How does an antibody hold a surface that is greasy in one place and strongly acidic in the next? The target is an acyl carrier protein from Bacteroidia, the small carrier that shuttles growing acyl chains in fatty acid synthesis. The binder is an antibody Fv, with its heavy chain marked H: and its light chain L:. Residues are numbered sequentially along each chain as shown, not by an antibody scheme.

Target sequence: MITLNEFVAKFASEFDETPVEKFTPSTVYKELDEWGSLTALSIISMIDEEFDKFLTGADLRSVSTIEELYGLIQTK

Starting binder: VH: QVQLLESGGKLVKPGGSLRLSCAASGFTLSDYSMIWIRQAPGKGLEWISYISQRGTVKIYADSLMGRFTISRDNAKNSLYLQMNSLRTEDTAVYYCARLELLVTPGGHLALPYAHWGQGTLVTVSS VL: DIVMTQSPLSLPVTPGEPASISCRSSQSVQFKKNVSFLEWYLQKPGQSPQLLIYLASNRLSGVPDRFSGSGSGTDFTLKISRVEAEDAGVYYCMQNKENPLTFGGGTKVEIK

In silico complex, binder last:
Amino acid sequence: MITLNEFVAKFASEFDETPVEKFTPSTVYKELDEWGSLTALSIISMIDEEFDKFLTGADLRSVSTIEELYGLIQTK
Amino acid sequence: QVQLLESGGKLVKPGGSLRLSCAASGFTLSDYSMIWIRQAPGKGLEWISYISQRGTVKIYADSLMGRFTISRDNAKNSLYLQMNSLRTEDTAVYYCARLELLVTPGGHLALPYAHWGQGTLVTVSS
Amino acid sequence: DIVMTQSPLSLPVTPGEPASISCRSSQSVQFKKNVSFLEWYLQKPGQSPQLLIYLASNRLSGVPDRFSGSGSGTDFTLKISRVEAEDAGVYYCMQNKENPLTFGGGTKVEIK
């Protein structure tokens, strides 16, 4: 299982316009300016590819921060 | 000045329990994710556990087999490690450490552990 | 688990001379080209570990420029260009790519 460090780096890589320093474990990703349906789908796809787990939009809405999303993935 | 101070290490018998504390000063603990790491006498370093800023995410090394519980009390600026069913191989110096966010000049993220406490010694012996 | 193997185990060095420490991982710790999740720590006698290098080659602020890290993938090197007495201690590499986080066995640098 990849570390939180690698997960934050992978999460950040799905964004095209957001400066990398905006991505911390505590970042509330839904508040990022670039957050939207396309980036949400990109994150779901990355999680499926990396963890072989399929998350829904409801899953993404159920947590707030990048580290909480990482924790949620562990439970699926 | 950022400081982490572990306490609570002492001699305990196998099968016993012990709670370690890590007191933070010079910064607000609730802004940081934290870990515990241990070092057996004369041996290398072993990661034990991780806890998120709000305590909602906890991760443990599989080798601990559910015997240890990480927790935090952000109002007291403190981190804890509850150790149960202690074994002689748990004899070690226990460190807490703070996760740092660093960005390289090339724009790459890193989450290393730049601030460590001084350690507290746990001895498990009959 | 990713096994981290360091060599040498012990490295006696004359002050002012260079030192070189090797770290190898059992699997790649590379995230992408020229980015590897590899850290170097120094534990001086009687002290807790201190971070020197992150992402294989980046010095933490305040670390002297005589320390340099290099390598990628599975093979990494820490170099000290001119060893000083204060550099004595045990050096550890650590991978931060996969849980559990794992450290090398350590390299003890001694001043002759």

The site offers a nonpolar patch (Leu4, Val8, Ala9, Val20) ringed by acids (Glu6, Glu21, Glu67, Glu68), with loop backbone exposed nearby. A good binder must bury the first, answer the second, and do both at once. At the start, heavy-chain leucines cover the patch, H:Tyr50 and H:Ser33 hydrogen-bond to Glu67, and L:Lys97 forms a salt bridge with Glu6.

Every structure here is modelled, and every effect on binding is a computed interface score rather than a laboratory result.

## Design 1: Three leucines of CDR-H3

H:Leu101 rests against Thr24, H:Leu109 covers Val8 and Val20, and H:Leu111 touches Asn5, Val8 and Pro25 while its backbone hydrogen-bonds to Asn5. What happens with the substitutions H:L101I, H:L109R and H:L111K?

Result: The modelled interaction gets much weaker, and the parent stays. The model finds no trustworthy placement, so there are no new contacts to read. A likely reason is that two of the new side chains bring charge to a nonpolar patch, though the three changes are not separated.

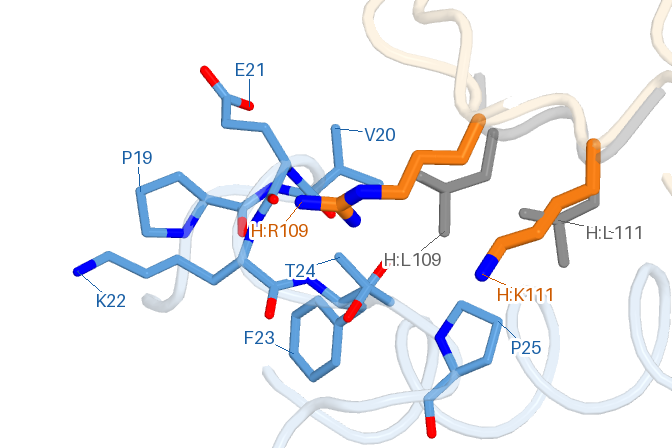
H:L111K and H:L109R laid onto the earlier design's pose, with the old side chains gray, the new ones orange and target residues including Val20, Glu21 and Pro25 blue. In every panel, a dashed line is a polar contact in that particular model; some don't hold up in repeat predictions, and the text doesn't count them.

## Design 2: A wider ring, an amide and a lost ring

H:Leu99 makes only slight contact with Leu4 and Pro25, H:Leu101 rests against Thr24, and L:Phe31 covers Glu6, Ala9 and Lys10. The substitutions are H:L99F, H:L101Q and L:F31L. Do they add up to a gain?

Result: Computed binding is essentially unchanged, and the parent stays. H:Phe99 now covers Pro25, and the side chain of H:Gln101 hydrogen-bonds to the backbone of Glu21 and Phe23. Against that, L:Leu31 keeps only Lys10, and H:Ser33 loses its hydrogen bond to Glu67. Gains and losses probably offset each other.

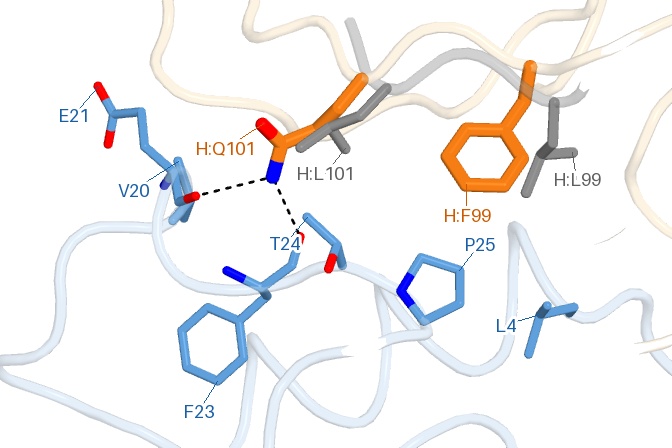
H:L101Q and H:L99F beside Leu4, Glu21, Phe23, Thr24 and Pro25.

## Design 3: Methionine in the patch, arginines on the light chain

H:Leu109 sits on Val8 and Val20, L:Phe31 on Glu6, Ala9 and Lys10, and L:Leu101 just grazes Thr3. How does the site take H:L109M, L:F31R and L:L101R?

Result: This design comes out far behind in the prediction, so the parent is kept. Again no reliable pose emerges. L:Arg31 would swap a nonpolar ring for a positive charge near Lys10, which may contribute, but the trio cannot be untangled.

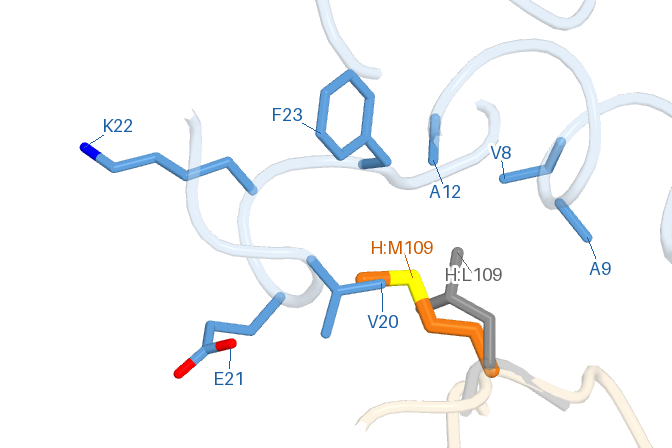
H:L109M laid onto the earlier design's pose, near Val8, Ala9, Val20 and Phe23.

## Design 4: Two aromatic residues replaced

H:Tyr50 both covers Leu4 and hydrogen-bonds to Glu67. L:Phe31 lies over Glu6, Ala9 and Lys10. Can the interface do without both rings, given H:Y50N and L:F31R?

Result: Computed binding goes down sharply, and the parent is unchanged. The model offers no dependable contacts for either residue. Asparagine is smaller and more polar than tyrosine, so cover over Leu4 is probably lost, while L:Arg31 again brings positive charge toward Lys10. Which matters more is unknown.

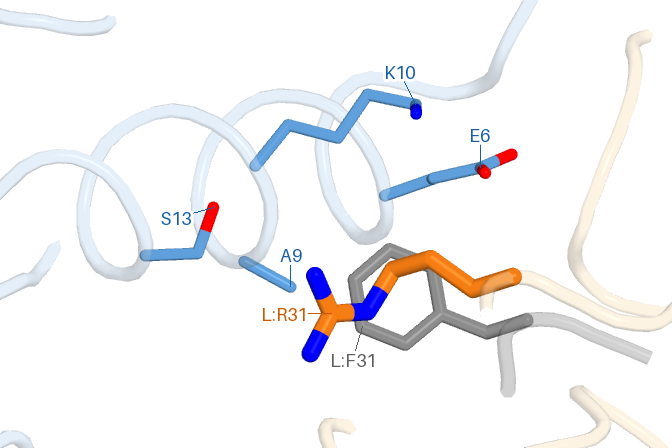
L:F31R near Glu6, Ala9, Lys10 and Ser13.

## Design 5: An imidazole near Glu21

H:Leu101 touches only Thr24, and L:Glu98 makes slight contact with Met1, Ile2 and Thr3. What do H:L101H and L:E98Q do?

Result: The modelled interaction gets much stronger, and both substitutions carry forward in a new parent. H:His101 lies against Glu21 and Thr24, and its side chain hydrogen-bonds to the backbone of Phe23. H:Leu111 also gains contact with Leu4, while L:Gln98 touches the target as lightly as before. The contacts point to the polar ring of histidine, but the pair is tested only together.

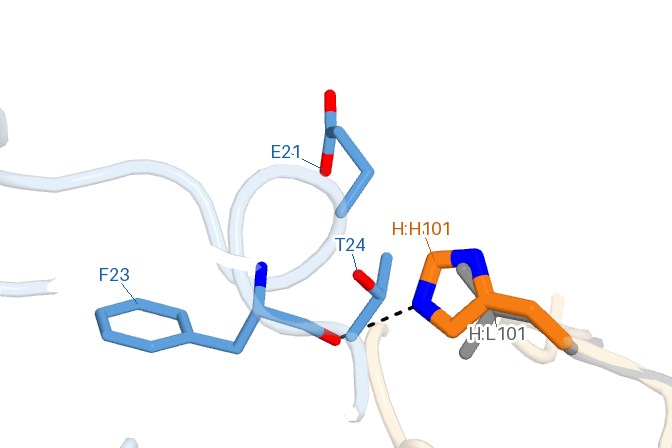
H:L101H beside Glu21, Phe23 and Thr24.

## Design 6: Beta-branched residues facing Glu67

In the parent, H:Ser33 hydrogen-bonds to Glu67. H:Gln53 contacts and hydrogen-bonds to Ser26, with a backbone hydrogen bond to Glu67, and H:Val57 touches Gly71. What follows from H:S33T, H:Q53I and H:V57I?

Result: This one comes out ahead in the prediction, and all three substitutions are kept. H:Thr33 preserves the bond to Glu67, H:Ile53 keeps its backbone bond and its contact with Ser26, and H:Ile57 reaches Glu67 as well as Gly71. H:Ile59 loses Tyr70. The extra nonpolar bulk plausibly helps, though no single change can claim the gain.

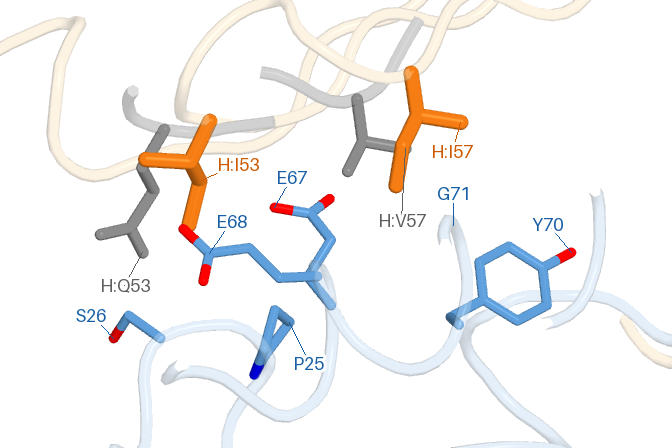
H:Q53I and H:V57I near Ser26, Glu67, Glu68 and Gly71.

## Design 7: Reversing a charge

H:Arg54 forms a salt bridge with Glu68, H:Ser52 rests on Glu67, H:Ile53 contacts Ser26, and H:Gly107 brushes Val20. Does the interface tolerate H:S52G, H:I53L, H:R54D and H:G107S?

Result: Computed binding goes down, and the parent stands. H:Asp54 now sits near Glu68 with the same charge, and H:Gly52 hardly reaches Glu67. H:Leu53 touches Glu67 as well as Ser26, and H:Ser107 changes little. Repulsion between the two acids is a reasonable suspect.

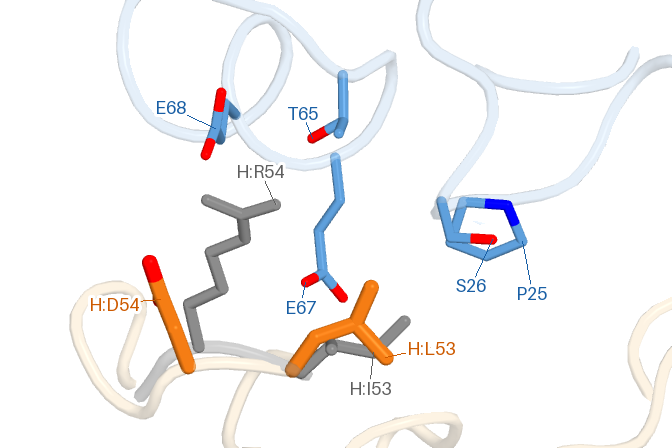
H:I53L and H:R54D near Pro25, Ser26, Glu67 and Glu68.

## Design 8: Four positions at once

H:Tyr50 touches Leu4 and hydrogen-bonds to Glu67, H:Ser52 rests on Glu67, and H:Leu109 covers Val8. L:Asn99 hydrogen-bonds to Met1, Ile2 and Tyr70 and touches Thr3. What becomes of them under H:Y50I, H:S52H, H:L109Y and L:N99T?

Result: The prediction falls far behind the parent, which remains in place. No pose is reliable enough to supply contacts. Isoleucine cannot replace the side-chain hydrogen bond of tyrosine to Glu67, which may be part of the cost, but four changes together leave the cause open.

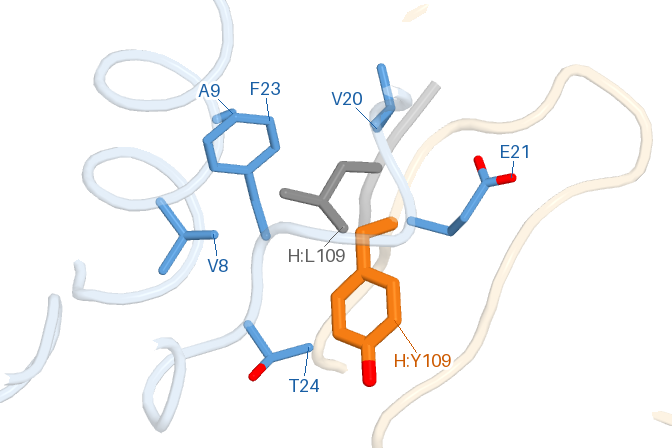
H:L109Y near Val8, Ala9, Val20 and Phe23.

## Design 9: Tyrosine for histidine, leucine for lysine

H:Thr33 hydrogen-bonds to Glu67, and H:His101 contacts Glu21, Thr24 and the Phe23 backbone. H:Leu111 covers Leu4, Asn5, Val8 and Pro25, and L:Lys97 pairs with Glu6. How do H:T33S, H:H101Y, H:L111I and L:K97L fare?

Result: Much weaker computed binding, and no change of parent. The model does not settle on a credible arrangement. Leucine at L:97 has no charge to offer Glu6, a probable loss, but the other three substitutions may matter as much.

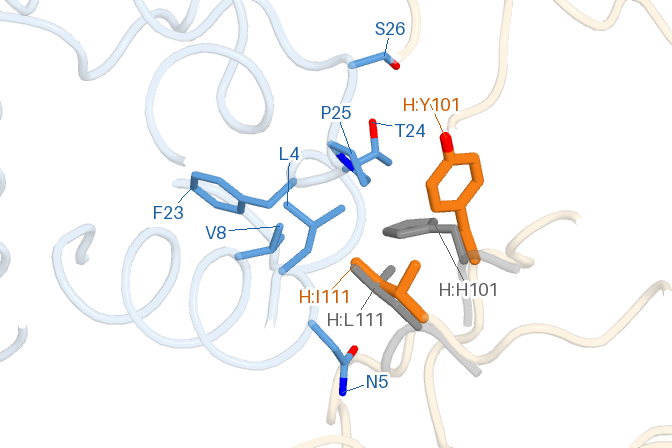
H:L111I and H:H101Y near Leu4, Asn5, Val8, Phe23 and Pro25.

## Design 10: Moving a positive charge

H:Arg54 still pairs with Glu68. H:Leu99 slightly touches Leu4 and Pro25, H:Gly107 grazes Val20, and H:Ala110 grazes Asn5. What is the net effect of H:R54S, H:L99M, H:G107K and H:A110S?

Result: The modelled interaction gets stronger, and all four substitutions enter the new parent. H:Lys107 forms a salt bridge with Glu21 and covers Val20, while H:Met99 settles on Leu4. H:Leu109 regains Val20 and L:Phe37 adds Ala9. The bridge to Glu68 is gone, yet the design improves. The new opposite-charge pair at Glu21 likely contributes, without being isolated.

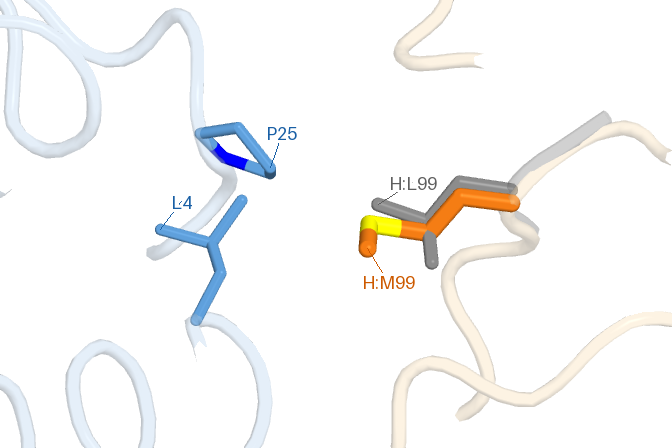
H:L99M beside Leu4 and Pro25.

## Design 11: Removing nonpolar cover

H:Ser52 rests on Glu67, H:Leu111 spans Leu4, Asn5, Val8 and Pro25, and L:Phe37 covers Asn5, Glu6 and Ala9. Can the site spare that cover, given H:S52Q, H:L111G and L:F37Q?

Result: It comes out far behind in the prediction, and the parent holds. No confident contacts remain to compare. Glycine has no side chain to cover the patch and glutamine is polar, so lost nonpolar burial is the likely explanation for at least part of the drop.

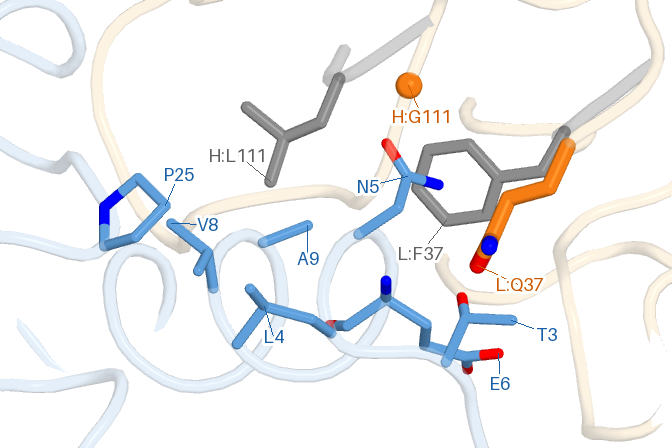
H:L111G and L:F37Q laid onto the earlier design's pose, near Leu4, Asn5, Glu6, Val8 and Ala9.

## Design 12: Close relatives

H:Tyr50 contacts Leu4 and hydrogen-bonds to Glu67, H:Ser52 and H:Ile53 both touch Glu67, and H:Lys107 covers Val20 while pairing with Glu21. Are H:Y50H, H:S52T, H:I53L and H:K107R close enough?

Result: Computed binding drops, and the parent is retained. H:His50 keeps Leu4 but not the hydrogen bond to Glu67. H:Arg107 keeps the salt bridge but not Val20, and H:Ile57 loses Glu67. H:Thr52 holds its contact and H:Leu53 even adds Pro25. The missing bond and thinner nonpolar contact probably outweigh that addition.

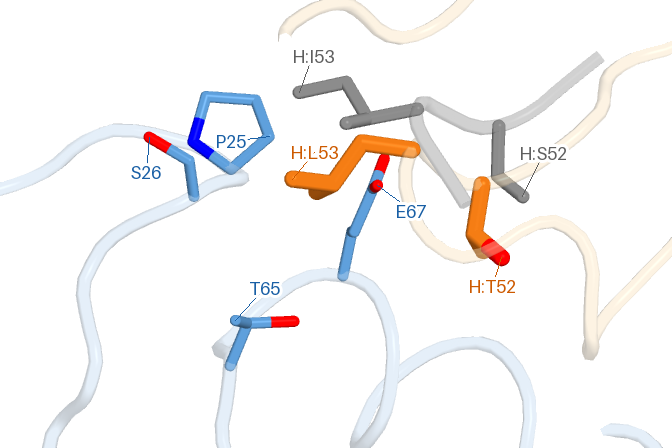
H:I53L and H:S52T near Pro25, Ser26, Thr65 and Glu67.

## Design 13: The largest side chain in the patch

H:Leu109 now covers Val8, Ala9 and Val20, and L:Phe37 covers Asn5, Glu6 and Ala9. Does more aromatic surface help, with H:L109W and L:F37Y?

Result: The modelled interaction gets much weaker, so the parent stays. H:Trp109 keeps its contacts and adds Ala12, but H:His101 loses Glu21, H:Val103 loses Val20, and H:Leu111 loses Val8. L:Tyr37 no longer reaches Ala9. The bulk of tryptophan may disturb its neighbors.

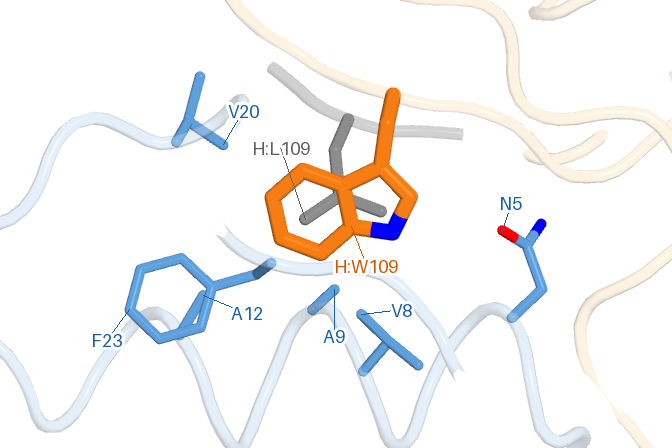
H:L109W near Val8, Ala9, Ala12 and Val20.

## Design 14: Tyrosine in the patch

H:Thr33 hydrogen-bonds to Glu67, H:Ile59 grazes Tyr70, and H:Leu109 and L:Phe37 cover the nonpolar patch. What do H:T33I, H:I59V, H:L109Y and L:F37Y change?

Result: The design lands far below the parent, which is kept. H:Ile33 touches Leu4 and Pro25 but cannot hydrogen-bond to Glu67 through its side chain. H:Tyr109 gains Phe23 and loses Ala9, as does L:Tyr37, and H:Val59 has no steady contact. H:Tyr50 also leaves Leu4, and H:Ser52 leaves Glu67. Losing polar partners for Glu67 is a plausible factor.

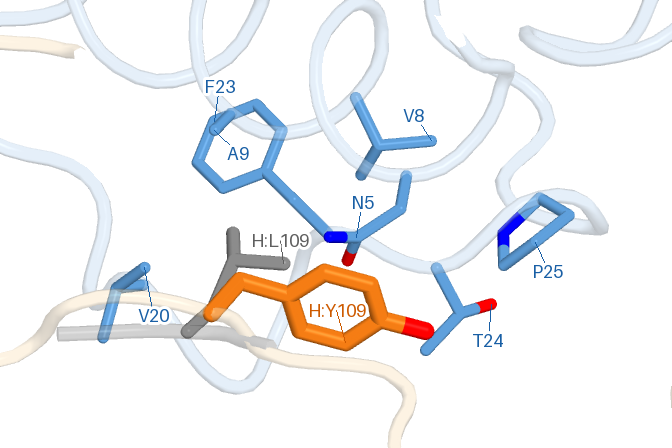
H:L109Y near Val8, Ala9, Val20 and Phe23.

## Design 15: Trimming two side chains

H:Ile53 touches Ser26 and Glu67 and makes a backbone hydrogen bond to Glu67. L:Phe31 covers Glu6, Ala9 and Lys10. How much do H:I53A and L:F31I cost?

Result: Computed binding falls a long way, and the parent stands. H:Ala53 keeps only the backbone bond, and L:Ile31 keeps only Glu6. Elsewhere H:Leu109 loses Val20, H:Leu111 loses Leu4, and L:Phe37 loses Ala9. Smaller side chains likely leave nonpolar surface uncovered.

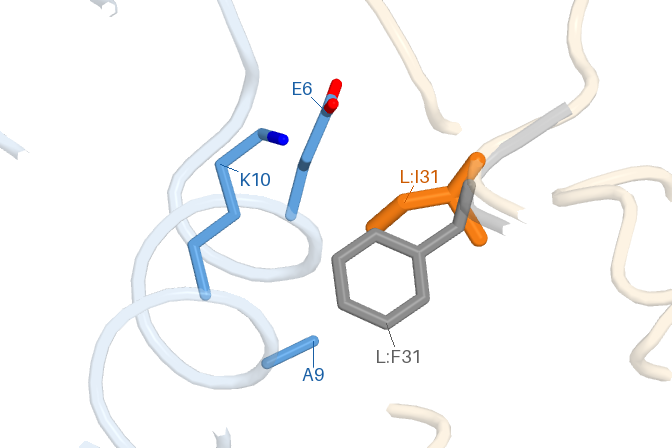
L:F31I near Glu6, Ala9 and Lys10.

## What this target wants

The best design overall is Design 10, predicted to bind much more strongly than the start.

Final binder: VH: QVQLLESGGKLVKPGGSLRLSCAASGFTLSDYTMIWIRQAPGKGLEWISYISISGTIKIYADSLMGRFTISRDNAKNSLYLQMNSLRTEDTAVYYCARMEHLVTPGKHLSLPYAHWGQGTLVTVSS VL: DIVMTQSPLSLPVTPGEPASISCRSSQSVQFKKNVSFLEWYLQKPGQSPQLLIYLASNRLSGVPDRFSGSGSGTDFTLKISRVEAEDAGVYYCMQNKQNPLTFGGGTKVEIK

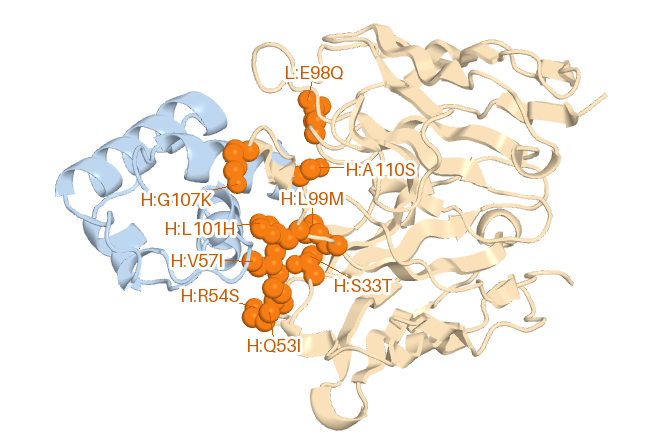
The whole final complex, with the target pale blue, the binder pale orange and the side chains that differ from the start shown as orange spheres.

The predictions favor leucine at H:109 and H:111, over Val8 and its neighbors: every design that replaces either one falls far behind, always alongside other changes. L:Phe37 follows the same pattern. L:Phe31 also looks useful, although leucine there appears in a design that breaks even.

Around the patch, polarity and charge need to match. H:Tyr50 pairs nonpolar cover with a hydrogen bond to Glu67, and no design replacing it does well. Threonine suits H:33, histidine H:101, and lysine H:107, where it meets Glu21. L:Lys97 answers Glu6. Isoleucine at H:53 seems better than alanine, and perhaps than leucine.

What to avoid is charge within the nonpolar patch, oversized rings at H:109, and an acid at H:54 facing Glu68. An arginine at H:54 appears dispensable. Because substitutions arrive in groups, these are leanings of the model, not isolated effects.